# Substitutions in a minibinder against a DUF1805 protein

The target is a DUF1805 domain-containing protein from Bacilli, or possibly one domain of it.

Target sequence: MITINPLDVEGIIFTAIRVELPRTNLLIIANEIGYIMCAALDVNVLNERLKERHVIAGRANGVRTIDELLHAPLEMITDASKEYGWEVGMNGKDALLKIA

Starting minibinder, 91 residues: NYLIEYANIYKEDGDIKKLKKIAIKMFKDYSDESLEQFLKLSPEYQEIVLKFIGILFVKLVEDFKNLDGAPFIGRQLAADIVKTYADDQNQ

Co-folded model of the target and the binder:
Amino acid sequence: MITINPLDVEGIIFTAIRVELPRTNLLIIANEIGYIMCAALDVNVLNERLKERHVIAGRANGVRTIDELLHAPLEMITDASKEYGWEVGMNGKDALLKIA
Amino acid sequence: NYLIEYANIYKEDGDIKKLKKIAIKMFKDYSDESLEQFLKLSPEYQEIVLKFIGILFVKLVEDFKNLDGAPFIGRQLAADIVKTYADDQNQ
């Protein structure tokens, strides 16, 4: 099942995406600028093969719901995301508000 | 644009051969690992994955208007779908 819904984060609207697969869920919270995602995100591909695209993205481990993703620390981020003040260990909500 | 082309073919008639050709190009451009994972799927799992990606891309085109603003979410999700079914096949 695939669910795409608006998500209100302190008055700012993001898009929450949930993809239900066998034994896992893919979880993304995104806007026009960038996104945070569960552990399935391949940050190395974004930094290496797709470096010229300057993708703004971060990965959180151990999340099973959109709410958990919103409140989890980012364990890995793209190099380009640093231009928005993202840091490893930053809470997902704080990162999203920096690209609002 | 792979997402728009794939979604249009899926909505029109869902021709698995056409979808497979686009998917192979898309995975090759994304990563060698994703292409390899897809090609090693059984014919049944390949069809399941191609249809799932079709549903995904149609929803992204309709509901997430600025695909170019987050240009790789669709391809990243497609790669993750392939990996998930590749892992499931090996179980």

The site on the target spans hydrophobic strand residues (I2, I4, V19, L21, L26, I28, Y35), nearby loops, and a helical stretch carrying V45, R49, L50 and R53. All structures and binding changes here are computational predictions, not observations.

Each step modifies the template, meaning the best design so far, and is compared with it. Residues belong to the binder unless marked as the target's.

## The target's helical stretch and neighboring surface

Step 1. Our model estimates that Y30->Q diminishes binding. Y30, in binder helix 2, rests against target V45 and L50. The variant cannot be placed reliably, but glutamine plausibly covers this nonpolar patch less well than an aromatic ring.

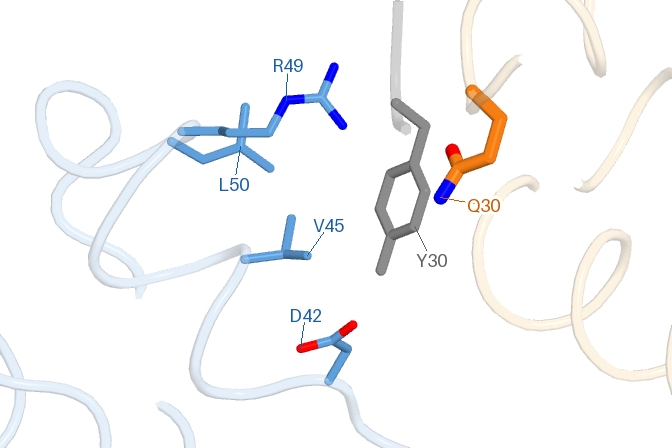
Y30->Q, with the old side chain in gray, the new one in orange, and target D42, V45, R49 and L50 in blue. Dashes in these pictures mark polar contacts in a single prediction; a bond that most other predictions lack is treated as absent in the text.

Step 2. Basically, Q76->R pushes predicted binding sharply downward. Q76, in helix 5, lies against target M37 and L41 and hydrogen-bonds to the backbone of target A40. No dependable pose emerges with arginine, which may be too long, and too costly to bury with its charge.

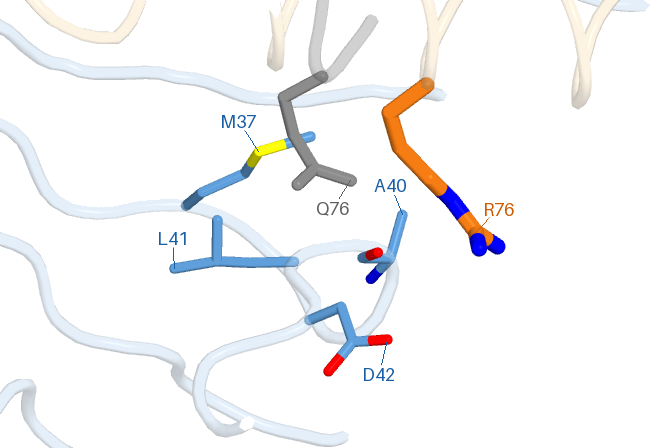
Q76->R beside target M37, A40, L41 and D42.

Step 3. What is modeled in this case is F72->I, and it appears to enhance binding. In helix 5, F72 touches target L50, R53 and V55. Isoleucine keeps the contact with target V55, while loop residue F64 gains one with target A30. The smaller side chain may let the binder settle more comfortably. This variant becomes the template.

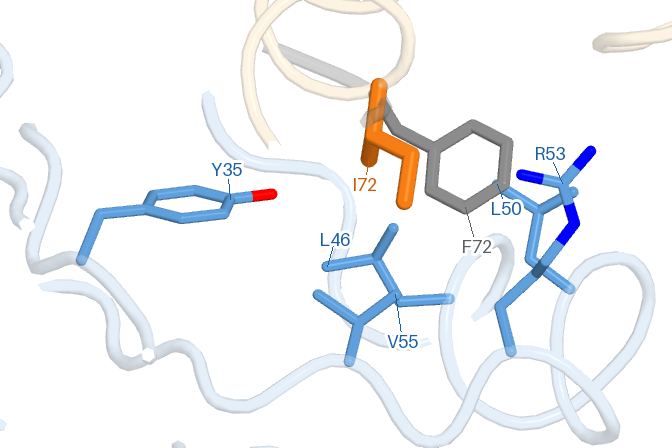
F72->I among target Y35, L50, R53 and V55.

## Across the target's strands and adjoining residues

Step 4. Per the model, binding after L60->Y + Q76->W moves far downward. In the template, L60 of helix 4 grazes target I4 and I17, while Q76 now hydrogen-bonds to target Y35 and contacts target L46. The variant has no trustworthy pose. Two bulky rings may crowd the interface, though their effects cannot be separated.

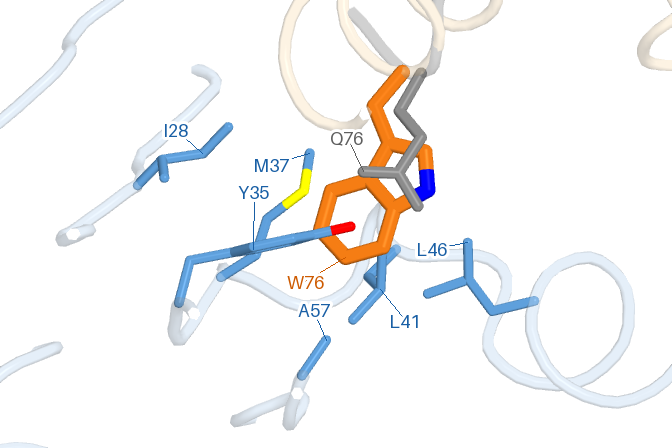
Q76->W, overlaid on the template's pose, with target Y35, M37, L41 and L46.

Step 5. Our model estimates that I81->F + D88->Y greatly diminishes binding. Both sit in helix 5, where I81 leans on target L21 and D88 only brushes target R23. Either ring could be hard to accommodate, but the variant's placement is too uncertain to tell.

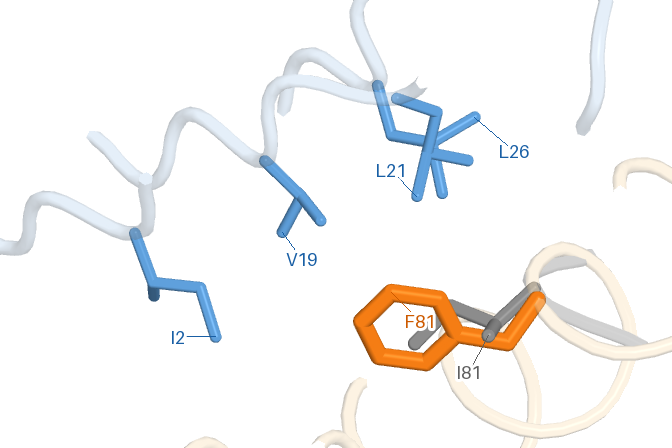
I81->F, overlaid on the template's pose, with target V19, L21 and L26.

Step 6. Basically, D80->A pushes predicted binding upward. D80, in helix 5, holds a carboxylate against nonpolar target L26 and A40. Alanine still touches target L26 and probably avoids the cost of stripping water from a charge. Nearby, Q76 trades its hydrogen bond with target Y35 for one with the backbone of target D42. A80 is carried forward.

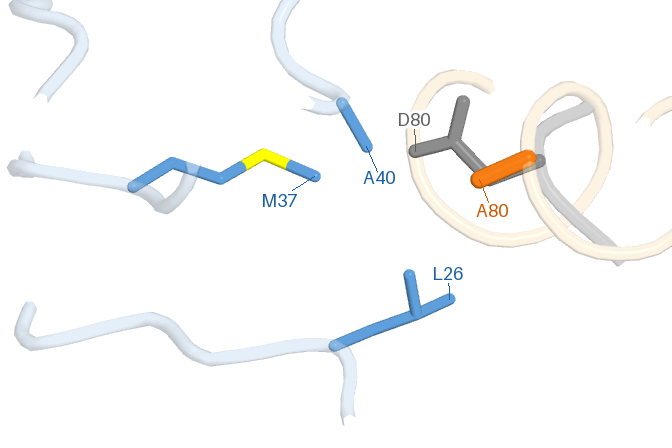
D80->A facing target L26, M37 and A40.

Step 7. What is modeled here is Y30->N + L77->V, and it appears to impair binding severely. Y30 covers target V45 and L50, and L77, in helix 5, nestles among target V19, L26 and I28. Both replacements offer less nonpolar surface, a likely cost, although there is no reliable pose to show which matters more.

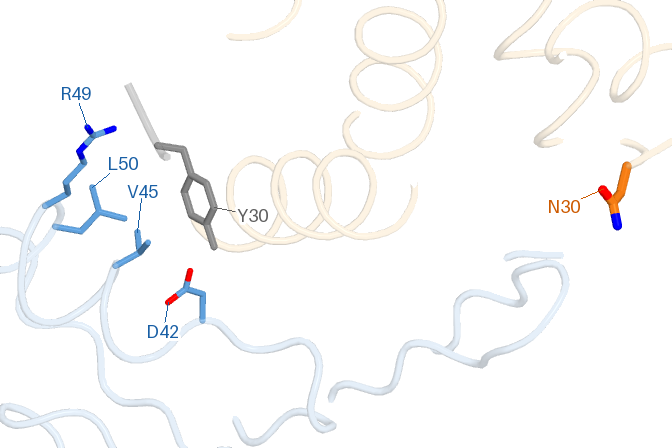
Y30->N, overlaid on the template's pose, with target V45, R49 and L50.

Step 8. Per the model, binding after F52->I + L56->W drops far below the template's. In helix 4, F52 spans target I2, V19 and L21, whereas isoleucine makes no lasting contact. Tryptophan touches target I2 as L56 does, but D63 loses target I4 and F64 loses target A30. The large indole may displace the helix, though it is not tested alone.

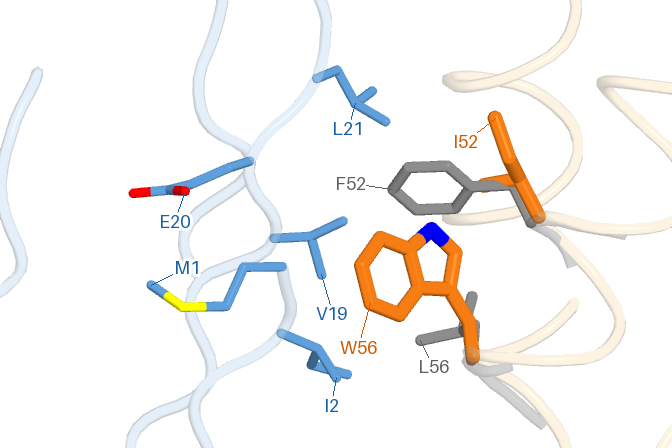
F52->I + L56->W against target I2, V19 and L21.

Step 9. Our model estimates that L60->R + D88->K strongly diminishes binding. L60's light contact with target I4 and I17 disappears, as does the salt bridge that D88 makes with target R23 in this template. F64, N66 and L77 also lose contacts. Positive charge seems ill suited to both places, one nonpolar and the other already positive.

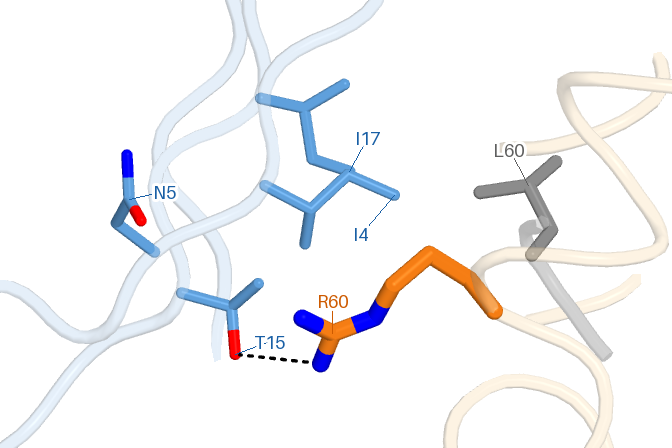
L60->R near target I4, T15 and I17.

Step 10. Basically, L60->V pushes predicted binding steeply downward. Valine still skims target I4 but no longer reaches target I17, and L77 loses target V19. These modest contact changes do not explain so large a drop.

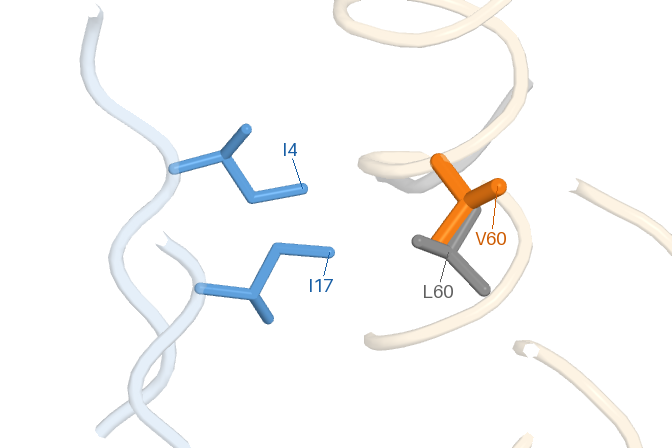
L60->V with target I4 and I17.

Step 11. What is modeled in this case is L56->V, and it appears to leave binding essentially unaffected. Valine keeps target I2 and adds target V19, while F52 loses target I2, so gain and loss may cancel. The template retains L56.

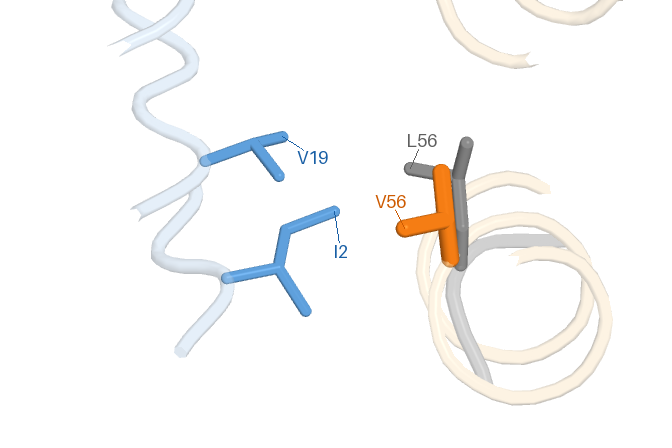
L56->V with target I2 and V19.

Step 12. Per the model, binding after L60->A + I73->Y moves sharply downward. The variant has no dependable pose. Alanine probably falls short of target I4 and I17, and tyrosine may crowd the spot where I73, in helix 5, meets target Y35. Either could account for the loss.

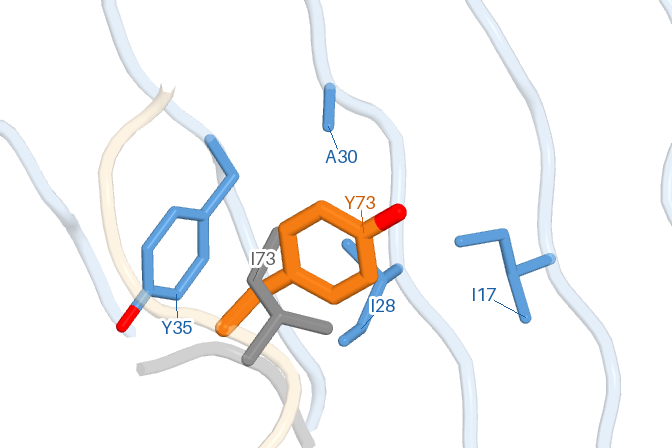
I73->Y among target I17, I28, A30 and Y35.

## The ends of binder helices 4 and 5

Step 13. Our model estimates that G69->L + D88->L boosts binding. At the start of helix 5, G69 has no persistent partner, while leucine reaches target G34. At the other end, L88 exchanges the salt bridge for packing against target P22 and R23. Smaller contacts come and go elsewhere. Added nonpolar surface at either end could explain the gain, and both leucines enter the template.

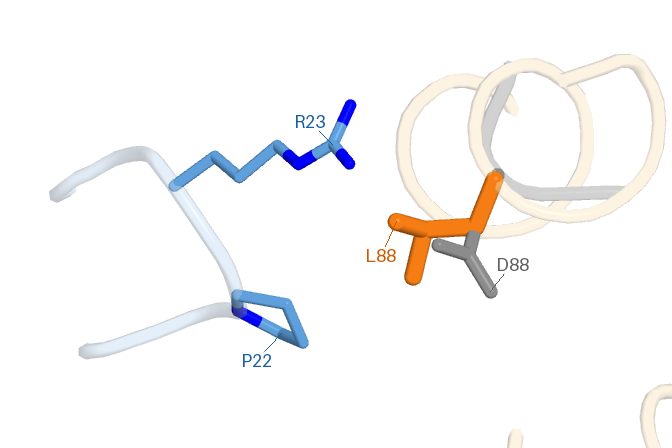
D88->L beside target P22 and R23.

Step 14. Basically, D63->N + P71->E pushes predicted binding upward. N63, in helix 4, touches target I4 just as aspartate does. In helix 5, P71 makes no regular contact, whereas glutamate forms a salt bridge with target R53. The backbones of K65 and N66 also gain hydrogen bonds to target E32. The new charge pair is an appealing explanation, but neither substitution is isolated. Both are carried forward.

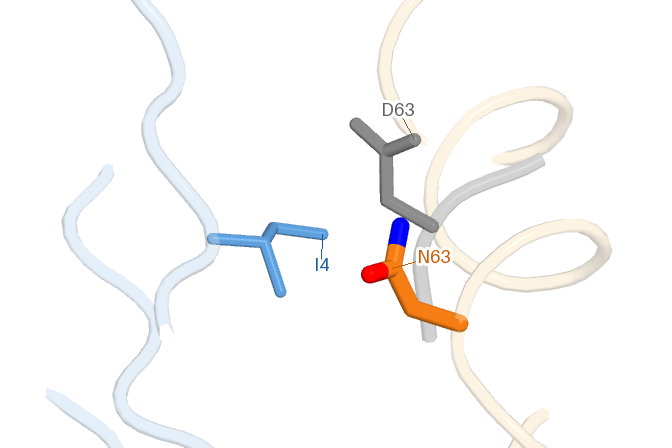
D63->N next to target I4.

## The face of binder helix 4 and the interface rim

Step 15. What is modeled here is D29->N + L60->I, and it appears to leave binding about the same. Position 29, in helix 2, only brushes target R49 either way. I60 grazes target I4 without reaching target I17, and L77 loses target V19. Valine causes the same losses with a far worse result, so isoleucine's leucine-like volume may matter, unless N29 compensates. The template is unchanged.

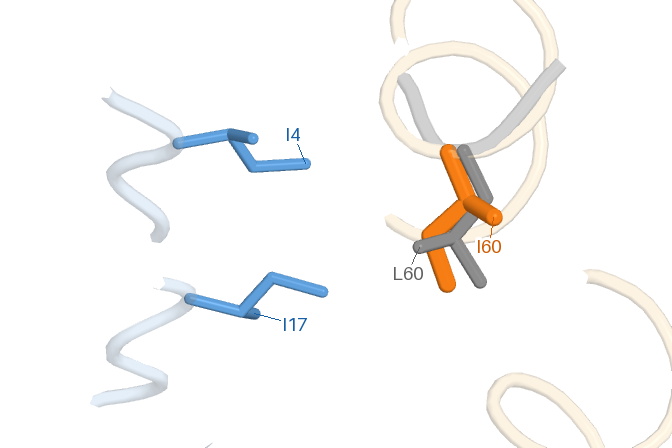
L60->I with target I4 and I17.

Step 16. Per the model, binding after F52->M moves neither up nor down appreciably. Of the ring's partners, target I2, V19 and L21, methionine keeps only the last, while K59 picks up target I4. The ring seems to contribute less than its contacts suggest. The template keeps F52.

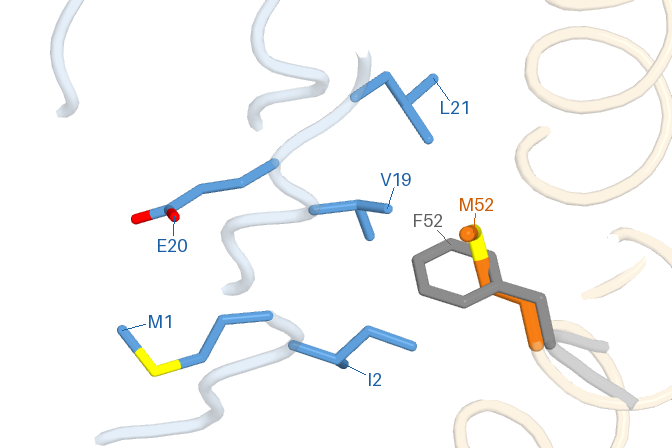
F52->M facing target I2, V19 and L21.

Step 17. Our model estimates that F52->L hardly changes binding. Leucine only skims target I2 and L21. Elsewhere, K59 gains target I4, T84 gains target T24, and L77 loses target V19. Close packing at position 52 again looks dispensable, and the substitution is not kept.

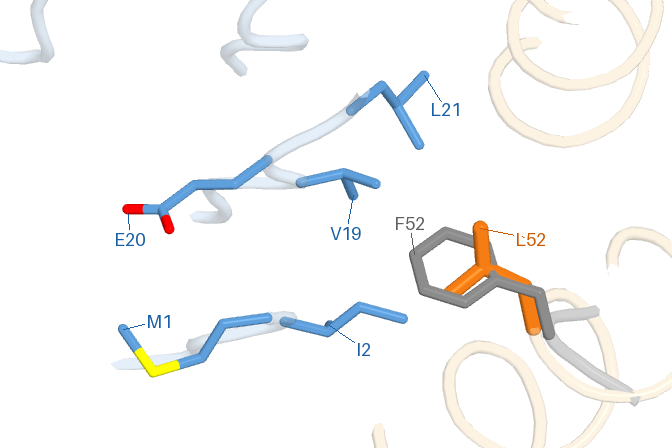
F52->L facing target I2, V19 and L21.

Step 18. Basically, K28->G + F52->E leaves predicted binding about where it is. Position 28, in helix 2, hydrogen-bonds to target R49 through its backbone, which glycine preserves. E52 makes only glancing contact with target I2, and K59 again gains target I4. Tolerance of a charge suggests that position 52 can turn toward solvent. The template stands.

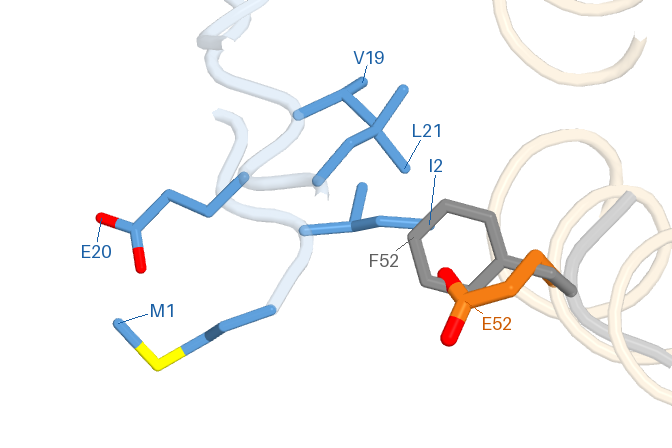
F52->E near target I2, V19, E20 and L21.

Step 19. What is modeled in this case is I72->V + L88->M, and it appears to have little effect on binding. Valine keeps target V55 and swaps target R53 for target Y35, while methionine rests on target P22 as leucine does. Both preserve nonpolar character, which may be enough here. Neither is adopted.

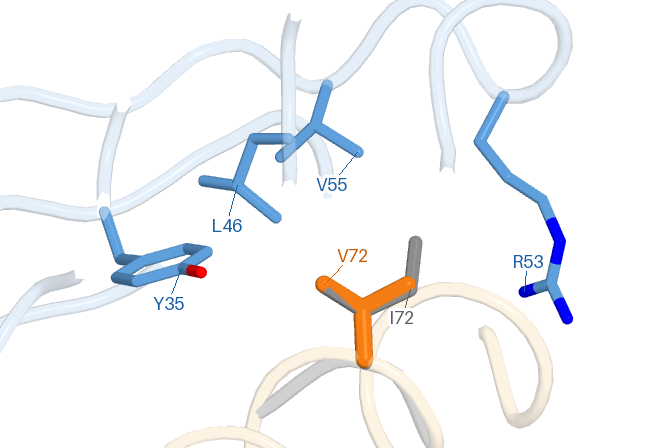
I72->V among target Y35, L46, R53 and V55.

## The whole interface

The best design is the template from step 14, carrying D63->N + G69->L + P71->E + F72->I + D80->A + D88->L. It is predicted to bind far better than the start, and its interface is modeled with confidence.

Final sequence: NYLIEYANIYKEDGDIKKLKKIAIKMFKDYSDESLEQFLKLSPEYQEIVLKFIGILFVKLVENFKNLDLAEIIGRQLAAAIVKTYADLQNQ

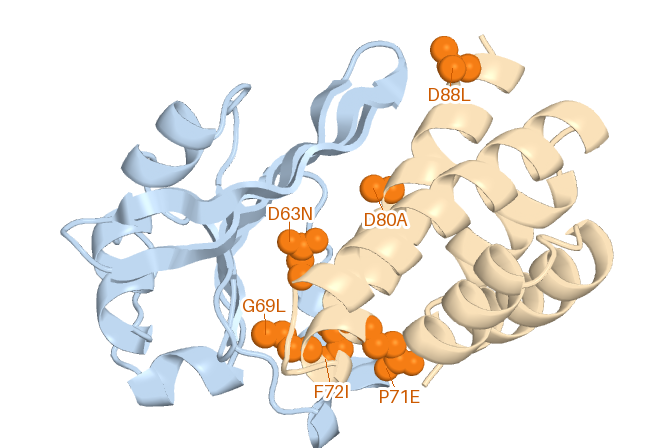
The final complex, with the target in pale blue, the binder in pale orange, and side chains that differ from the start as orange spheres.

The predictions favor a binder that lays compact nonpolar side chains from helices 4 and 5 across the target. Single substitutions support alanine over aspartate at 80, isoleucine over phenylalanine at 72, and keeping Y30, L60 and Q76. Glutamine at 76 combines packing with a hydrogen bond to the target's backbone, and position 60 seems to need leucine's volume despite its light contact.

Evidence from paired substitutions is less specific. It favors retaining I73, L77 and I81, placing nonpolar side chains at 69 and 88, and combining N63 with a glutamate at 71, opposite target R53. Position 52 accepts varied chemistry, and 56 accepts valine as well as leucine.

The predictions disfavor arginine at 76, valine at 60 and an amide in place of Y30. Every pair that introduces an aromatic ring at 56, 60, 73, 76, 81 or 88 also fares much worse, as does the pair that puts positive charges at 60 and 88.